Engineer: What is the starting design, and how does it sit on the target?

Analyst: The target is a bacterial carrier domain-containing protein, and the binder is a nanobody. Carrier domains are small helical proteins that shuttle tethered intermediates between enzymes. Residues are numbered sequentially along each chain.

Target sequence: MDDIYSNLLIIFSKVLKDENIELLPETTADDINGWDSLTNIRILVTIESEFNIKFNADEVSELKNIGELVENIKNKLN
Starting nanobody: QVQLVESGGGLVQVGGSLRLSCVVSGSISSFYVMGWYRQAPGKRREMVADITSGGLTLYAGSVKGRFTISRDNAKKTSYLQMNNVKPEDTGVYYCRLRSLASYWGQGTQVTVSS

Modelled complex:
Amino acid sequence: MDDIYSNLLIIFSKVLKDENIELLPETTADDINGWDSLTNIRILVTIESEFNIKFNADEVSELKNIGELVENIKNKLN
Amino acid sequence: QVQLVESGGGLVQVGGSLRLSCVVSGSISSFYVMGWYRQAPGKRREMVADITSGGLTLYAGSVKGRFTISRDNAKKTSYLQMNNVKPEDTGVYYCRLRSLASYWGQGTQVTVSS
């Protein structure tokens, strides 16, 4: 779990150009400055590349917070 | 148990170059993050560079364009290439590994002299 969060923190920091980001399981898009529909696409594509996984639109649109994103990634790595 | 061994520190002249290495031994996860941090006397330890297992890099603004982090996943090794060093780069440089837990090396001294 910690390694997925660590990777996500770097991905978000790089895409959003913000080194003060904190990622907790309950963190939402509203909690993170600069996370909008455009940067969301860039974040998801970067995650797919870093973990060698693919998202589909249905599963991504239903994610509410970072914790759900992490669990989705974890399930795809299995 | 996980161990981190830094090497490559020392004395370097302003404008010169130095390369730091960090070798990881022990059991670690597949998606570990390697990084370099530094601490000057009287200051907080600060991030210098991070690199994901997939090669995505993040740099502190003060070192962008001068320092390059890289890694060799087969050797579980991270490198920090320090070019065009400045006096403010002086400090103890720590390798950091973020796996299932966070680990630190013992540090290697870098001293930039004029």

All structures and outcomes here are computed, not measured: each effect comes from comparing the interface scores a structure prediction model gives. Whether any design really binds is unknown.

In the modelled pose, all three binding loops meet the target's first helix, and the second also reaches Glu50 on another helix. In the first loop, Ser29 hydrogen-bonds Asp3, Phe31 lies against Phe51 and Leu77, and Val33 rests on Ser6, Asn7 and Ile10. In the second, Asp50, Thr52 and Leu56 meet Ile10, while Leu58 covers Ser13. In the third, Arg98 contacts Ser6 and the backbone of Ser99 bonds the backbone of Asp3. This is the first baseline.

Engineer: The first step is F31L/L58N/S99G, one mutation in each loop. How does it change affinity for the target?

Analyst: It probably lowers it, by a large predicted margin, so the baseline stays. Phe31 gives its ring to Phe51 and Leu77, Leu58 covers Ser13, and Ser99 pairs with Asp3 through its backbone. With all three changed, the model no longer settles on a reliable placement. Leucine's loss of aromatic character and asparagine's polarity may both hurt, but the step can't separate them.

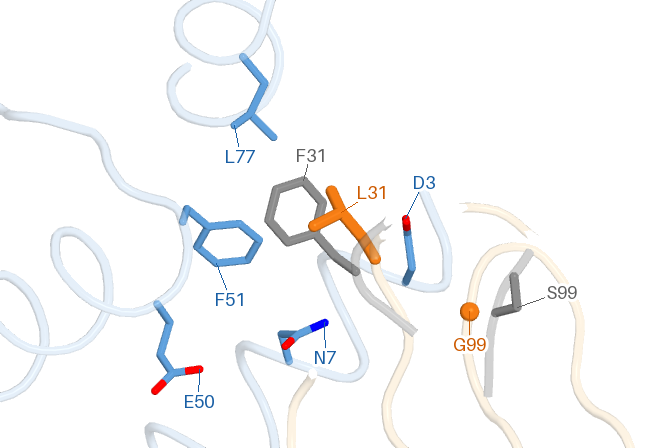
F31L and S99G laid onto the earlier design's pose, with old side chains gray, new ones orange and target residues Asp3, Asn7, Glu50, Phe51 and Leu77 blue. Throughout, dashed lines are the polar contacts of just the one model drawn; the text follows the consensus of the predictions, so the two can differ.

Engineer: Next is F31H/G54I/T57V. What is the expected outcome relative to the baseline?

Analyst: Likely impaired, and heavily, so this one is not carried forward. Phe31 sits among nonpolar target side chains, while Gly54 and Thr57 in the second loop use their backbones to bond Glu50 and Lys14. The variant's pose is too uncertain to show which contacts survive. One plausible factor is size: isoleucine is far bulkier than the glycine it replaces.

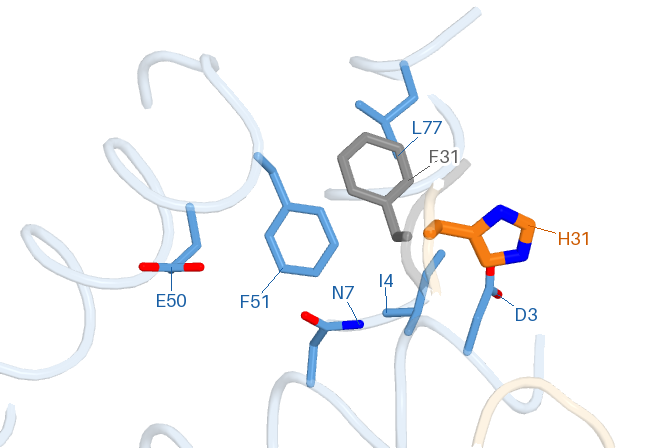
F31H laid onto the earlier design's pose, near target residues Asp3, Ile4, Asn7, Glu50, Phe51 and Leu77.

Engineer: How would binding shift if the binder took on D50Y/T52V/Y59W?

Analyst: It would likely weaken, with a large predicted drop, and the baseline is unchanged. All three positions are in the second loop. Asp50 and Thr52 rest on Ile10, Thr52 also hydrogen-bonds Glu50, and Tyr59 makes only light contact with Glu19. The prediction gives no dependable arrangement for the variant. Valine cannot make a side-chain hydrogen bond to Glu50, which may contribute, though two other mutations came with it.

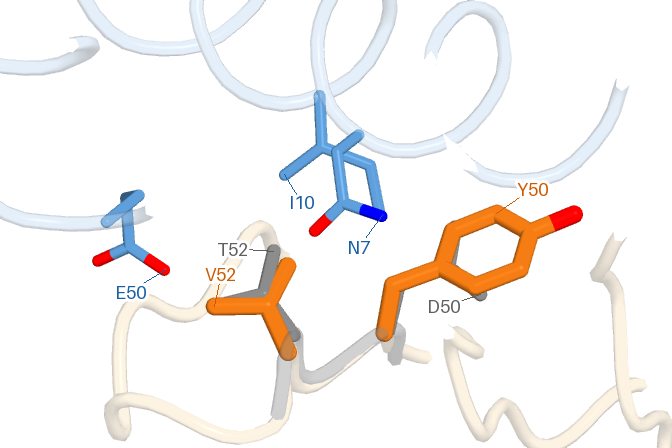
T52V and D50Y laid onto the earlier design's pose, near target residues Asn7, Ile10 and Glu50.

Engineer: D50Y comes again, now as D50Y/Y59G. How does the pair change affinity?

Analyst: Probably lowers it, again by a lot in the prediction, so the baseline holds. Asp50 lies against Ile10, and Tyr59 grazes Glu19 at the edge. The new binding mode can't be trusted in detail. Tyrosine is much larger than aspartate and may crowd this spot, but losing the ring at 59 could matter as well.

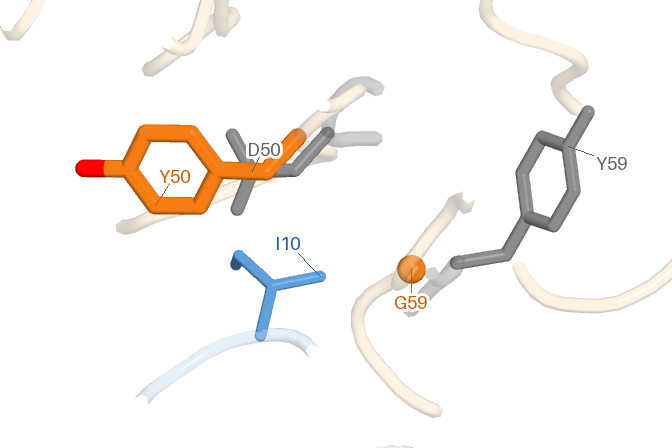
D50Y and Y59G, with target residue Ile10 drawn.

Engineer: Now S29E/Y59S/R98Y, which touches all three loops. What is expected against the baseline?

Analyst: Likely impaired, by a wide predicted margin, and the step is dropped. Ser29 hydrogen-bonds Asp3, Tyr59 is near Glu19, and Arg98 rests on Ser6. None of these contacts can be followed into the variant, because its pose is unreliable. A glutamate at 29 would put a negative charge beside the negative Asp3, a likely source of repulsion. The other two mutations may share the blame.

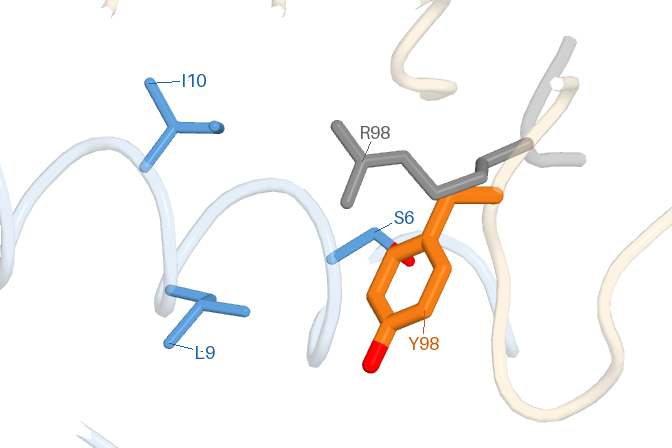
R98Y, with target residues Ser6, Leu9 and Ile10 drawn.

Engineer: How would binding shift with F31L/S99R?

Analyst: It would likely weaken, and strongly, so the baseline carries on. Phe31 covers Phe51 and Leu77 while its backbone bonds Asn7; Ser99 pairs with Asp3, backbone to backbone. The model can't place the variant with confidence. An arginine near Asp3 might look attractive on charge alone, so the contacts don't explain why the pair does so badly.

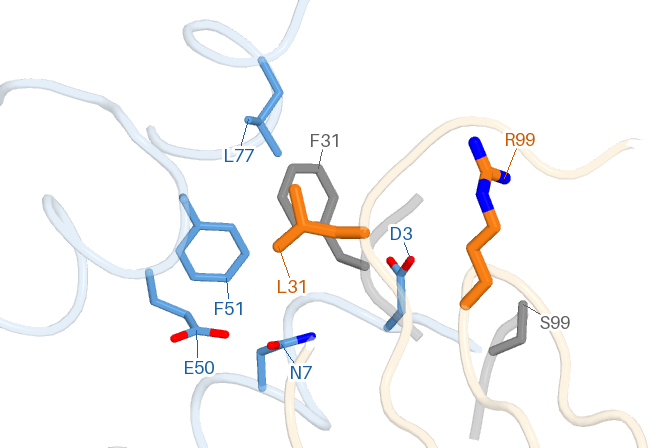
F31L and S99R, with target residues Asp3, Asn7, Glu50, Phe51 and Leu77 drawn.

Engineer: The next step is T52N/Y59R/S99R. What does it do to affinity?

Analyst: Probably lowers it, with another large predicted loss, and the baseline remains. Thr52 both touches Ile10 and hydrogen-bonds Glu50, Tyr59 is close to Glu19, and Ser99 bonds Asp3. How the changed loops would meet the target is left unresolved. Asparagine is more polar than threonine and perhaps suits the nonpolar Ile10 less well. The two arginines would face acidic residues, so charge offers no obvious reason for the loss.

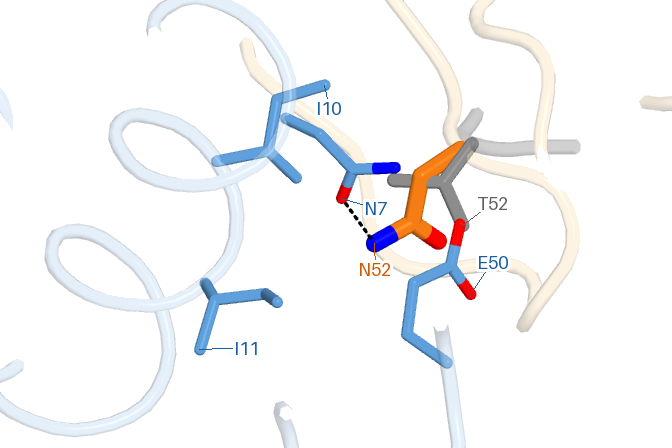
T52N, with target residues Asn7, Ile10, Ile11 and Glu50 drawn.

Engineer: And L58Y/S99T/A101V, relative to the baseline?

Analyst: Likely impaired, to a large degree in the prediction, so nothing changes in the baseline. Leu58 sits over Ser13, Ser99 makes its backbone bond to Asp3, and Ala101 in the third loop comes only loosely near Asp2. No firm pose emerges for the variant. All three new side chains are larger than the old ones, so crowding is a reasonable guess, but no single position can be singled out.

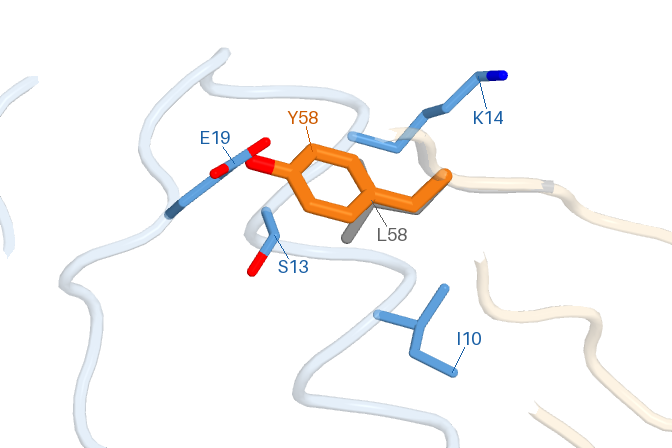
L58Y laid onto the earlier design's pose, near target residues Ile10, Ser13, Lys14 and Glu19.

Engineer: How would binding shift with L56Q/Y59W?

Analyst: It would probably weaken, by a large predicted amount, and the earlier design stays in place. Leu56 in the second loop nestles against Ile10, Ile11 and the chain of Lys14, while Tyr59 has its slight contact with Glu19. The variant's interface can't be read reliably. Polar glutamine is likely a poor match for two isoleucines, although the tryptophan at 59 may also contribute.

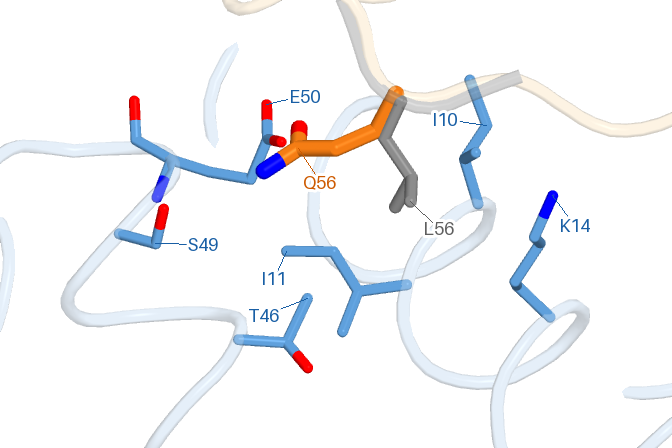
L56Q laid onto the earlier design's pose, near target residues Ile10, Ile11, Lys14, Thr46, Ser49 and Glu50.

Engineer: Then D50Y/L58F/R98L. How does affinity respond?

Analyst: It probably falls, and by a lot, so this step is set aside. Asp50 is against Ile10, Leu58 over Ser13 and Arg98 against Ser6. With all three altered, the predicted placement is no longer credible. Two of the mutations bring in big aromatic rings, and their bulk may be more than the second loop can accommodate. What leucine at 98 adds to the loss is unclear.

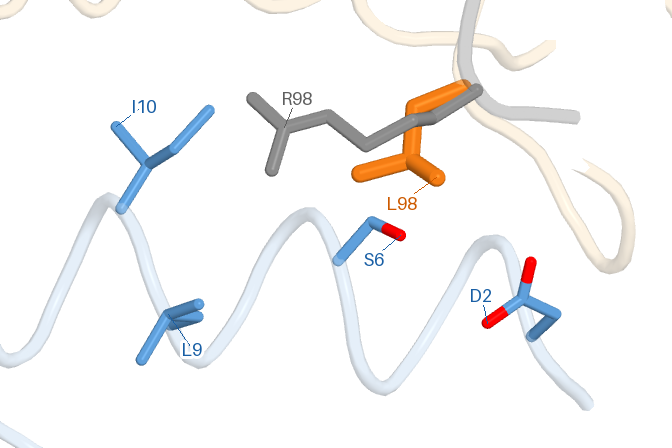
R98L laid onto the earlier design's pose, near target residues Asp2, Ser6, Leu9 and Ile10.

Engineer: F31I/V33I stays within the first loop. What is the expected outcome?

Analyst: Likely impaired relative to the baseline, again heavily, so it is not kept. Phe31 meets Phe51 and Leu77, and Val33 fits against Ser6, Asn7 and Ile10. The model offers no secure pose with both changed. Isoleucine is nonpolar like phenylalanine but has no aromatic ring, so the loss of that flat surface may matter at 31. The effect of the slightly larger side chain at 33 can't be separated.

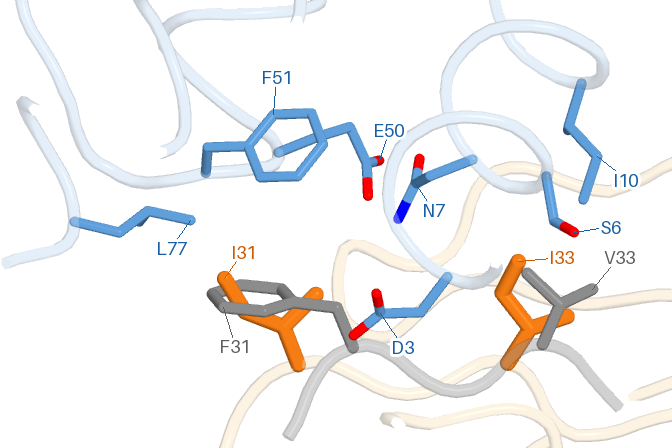
F31I and V33I, with target residues Asp3, Ser6, Asn7, Ile10, Glu50, Phe51 and Leu77 drawn.

Engineer: If the binder took on S29R/S53D, how would binding shift?

Analyst: It would likely weaken, with a large predicted effect, leaving the baseline as it was. Ser29 hydrogen-bonds Asp3, and Ser53 in the second loop lightly touches Asn7. Their new contacts can't be assigned with any certainty. Aspartate at 53 adds negative charge in a loop that already meets the negative Glu50, which may be unfavorable. Arginine at 29 should suit Asp3 by charge, so its part is unexplained.

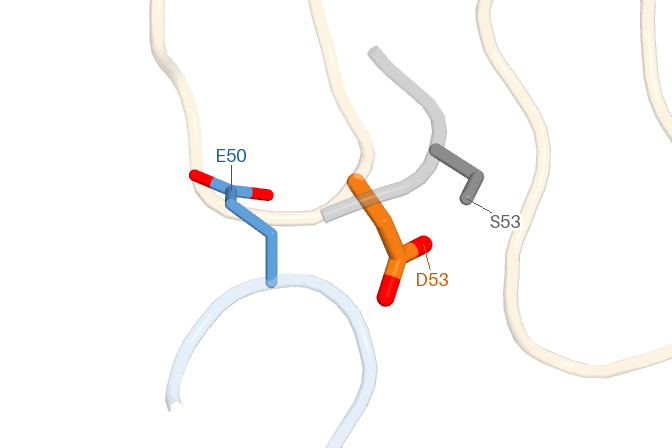
S53D, with target residue Glu50 drawn.

Engineer: Next, D50F/L100K. What happens to affinity?

Analyst: It is probably lowered, by a large margin in the prediction, so the baseline survives. Asp50 touches Ile10, and Leu100 in the third loop brushes Met1, Asp2 and Asp3. The pose becomes too doubtful to interpret. Lysine's positive charge would seem welcome near two aspartates, which makes the large phenylalanine at 50 the likelier problem, though that is only an inference.

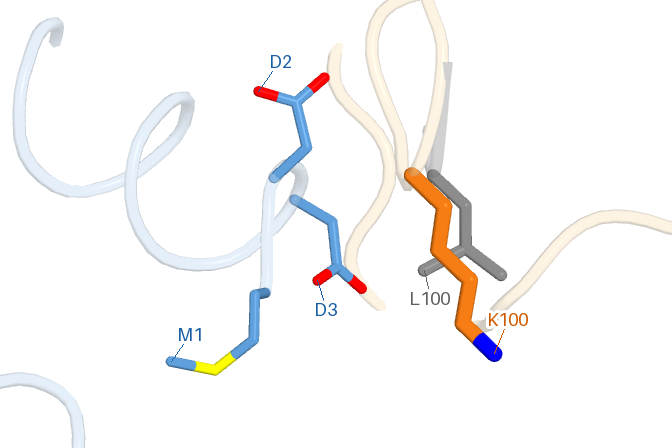
L100K laid onto the earlier design's pose, near target residues Met1, Asp2 and Asp3.

Engineer: D50G/T52V/L100W shrinks one side chain and enlarges another. How does it compare with the baseline?

Analyst: Likely impaired, and far from slightly, so it goes no further. Asp50 and Thr52 both contact Ile10, Thr52 hydrogen-bonds Glu50, and Leu100 has loose contacts near the start of the chain. The variant yields no trustworthy interface. Valine removes the side-chain hydrogen bond to Glu50, a plausible cost, but glycine at 50 and tryptophan at 100 changed at the same time.

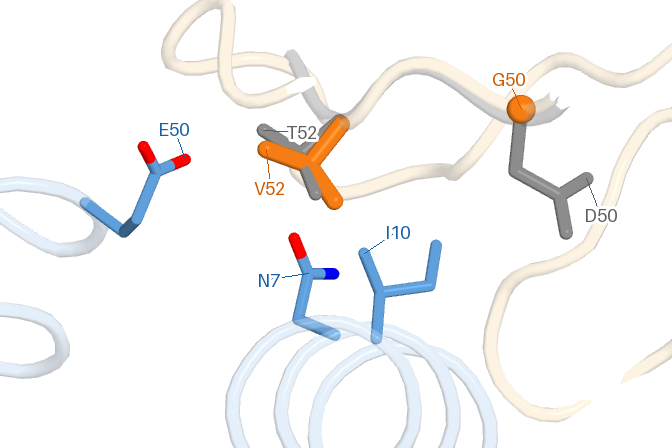
T52V and D50G laid onto the earlier design's pose, near target residues Asn7, Ile10 and Glu50.

Engineer: How would binding shift with S53N/L56V/L100G?

Analyst: It would probably strengthen, a plain predicted gain, and this variant becomes the baseline. Position 53 goes from a light touch on Asn7 to a backbone hydrogen bond with Glu50. Val56 keeps Ile11 and Lys14 but gives up Ile10. Gly100 now bonds Asp3 through its backbone, replacing the bond from Ser99, and the side chain of Thr57 gains one to Lys14. The added hydrogen bonds may outweigh the smaller nonpolar contact at 56, but the three mutations can't be ranked.

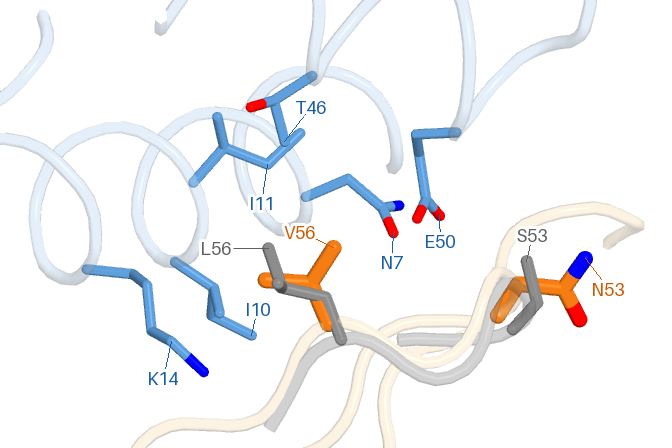
L56V and S53N, with target residues Asn7, Ile10, Ile11, Lys14, Thr46 and Glu50 drawn.

Engineer: On that new baseline comes V33P/R98H. What does it do to affinity?

Analyst: It probably raises it, again a plain gain in the prediction, so the pair is carried forward. Pro33 keeps the contacts of Val33 with Ser6, Asn7 and Ile10. Arg98 had only loose contacts, whereas the backbone of His98 bonds Ser6. Elsewhere, Phe31 leaves Phe51 and Leu77 for Asp3, Tyr32 also reaches Asp3, Asn53's backbone bonds Asn7, and Ser29 loses its bond to Asp3. The new backbone bonds may help, though neither mutation is isolated.

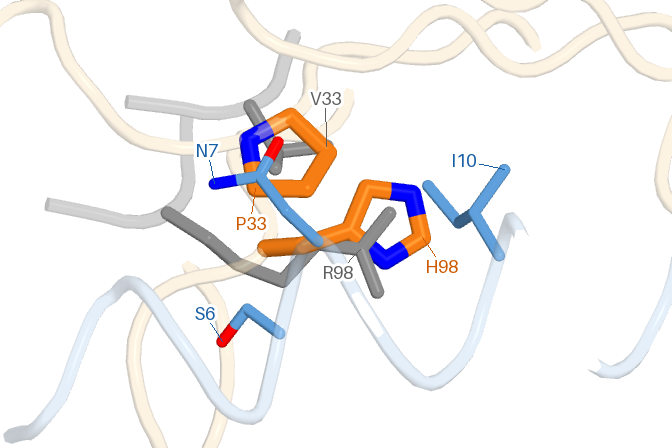
V33P and R98H, with target residues Ser6, Asn7 and Ile10 drawn.

Engineer: Now F31R/T52H. What is expected against this baseline?

Analyst: Likely impaired, by a large predicted margin, and the baseline keeps both residues. Phe31 now lies on Asp3 with its backbone bonded to Asn7; Thr52 contacts Asn7, Ile10 and Glu50 and hydrogen-bonds Glu50. The model loses its grip on how the variant would dock. Arginine should suit Asp3 by charge, so the bulkier histidine at 52 is a more natural suspect, but the pair leaves this open.

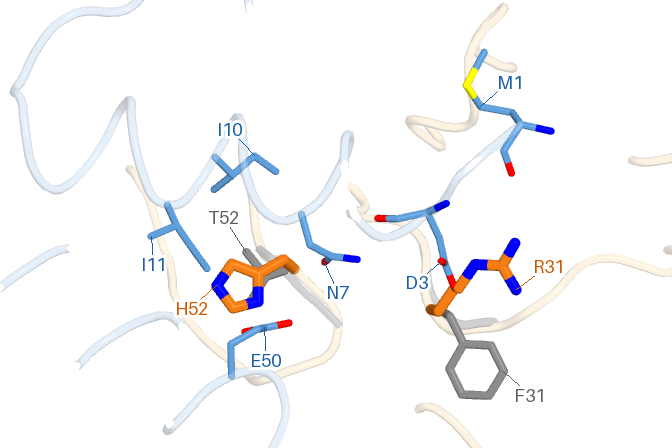
T52H and F31R laid onto the earlier design's pose, near target residues Met1, Asp3, Asn7, Ile10, Ile11 and Glu50.

Engineer: How would F31L/D50G shift binding?

Analyst: It would likely weaken, and markedly, so the baseline stands. Phe31 rests on Asp3 and Asp50 on Ile10. No convincing pose is predicted once both change. Leucine puts a purely nonpolar side chain beside the charged Asp3, which may be a poor match, while glycine removes the side chain that met Ile10. Either could matter.

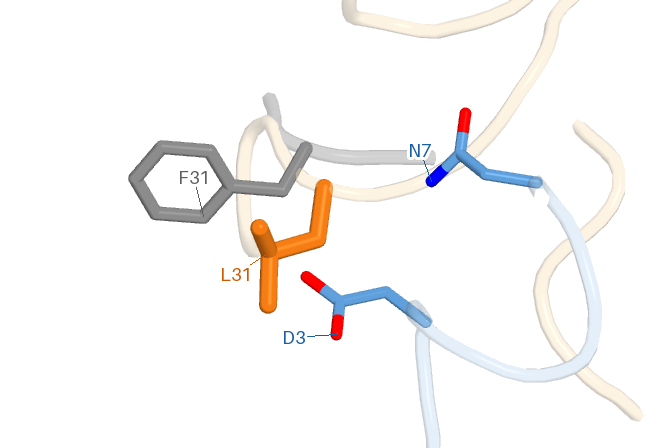
F31L laid onto the earlier design's pose, near target residues Asp3 and Asn7.

Engineer: And F31S/N53S, which puts serine at both positions?

Analyst: This probably raises affinity, a plain predicted improvement, and it becomes the baseline. Ser31 still touches Asp3 and keeps its backbone bond to Asn7, and it adds a hydrogen bond to Asp3. Ser53 keeps the backbone bond to Asn7 and gains side-chain hydrogen bonds to Asn7 and Glu50. Small polar side chains probably suit this polar patch, though the two mutations share the credit.

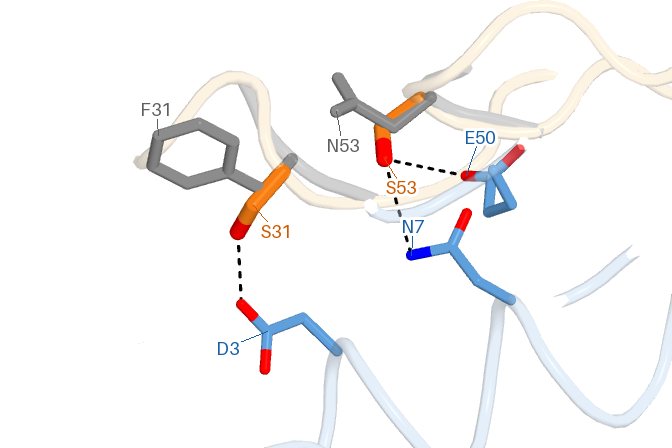
F31S and N53S, with target residues Asp3, Asn7 and Glu50 drawn.

Engineer: Which design is best overall?

Analyst: This last one. It carries F31S, V33P, L56V, R98H and L100G, with position 53 back to its original serine after a spell as asparagine. It is predicted to be far better than the start, with a confidently modelled interface.

Final nanobody: QVQLVESGGGLVQVGGSLRLSCVVSGSISSSYPMGWYRQAPGKRREMVADITSGGVTLYAGSVKGRFTISRDNAKKTSYLQMNNVKPEDTGVYYCRLHSGASYWGQGTQVTVSS

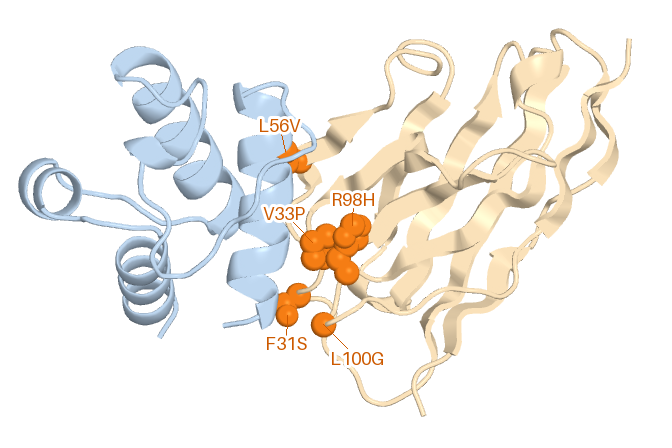
The whole final complex, with the target pale blue, the binder pale orange and the side chains that differ from the start as orange spheres.

Engineer: What does this target want from a binder?

Analyst: The predictions favor a close, mostly small-residue fit along the first helix, with polar contacts at both ends.

At 31 and 53, serine works best beside Asp3, Asn7 and Glu50. Leucine, isoleucine, histidine and arginine at 31, and aspartate at 53, all appear in losing steps. At 33, a compact nonpolar residue, valine or proline, suits Ser6, Asn7 and Ile10.

In the second loop, keep Asp50 against Ile10 and Thr52 for its contact with Ile10 and its bond to Glu50; every replacement tried at either falls in a losing combination. Gly54 and Thr57 supply backbone bonds to Glu50 and Lys14. Position 56 accepts leucine or valine, while glutamine is in a losing pair. Leucine at 58 is the safer choice over asparagine, tyrosine or phenylalanine.

In the third loop, His98 and Gly100 serve through backbone bonds to Ser6 and Asp2. Changes to Ser99 never appear in a gain. Nor do changes to Tyr59, whose slight contact doesn't explain why.

Avoid large side chains at 50, and added negative charge near Asp3 and Glu50. Since every step combined mutations, these are leanings rather than proven single effects.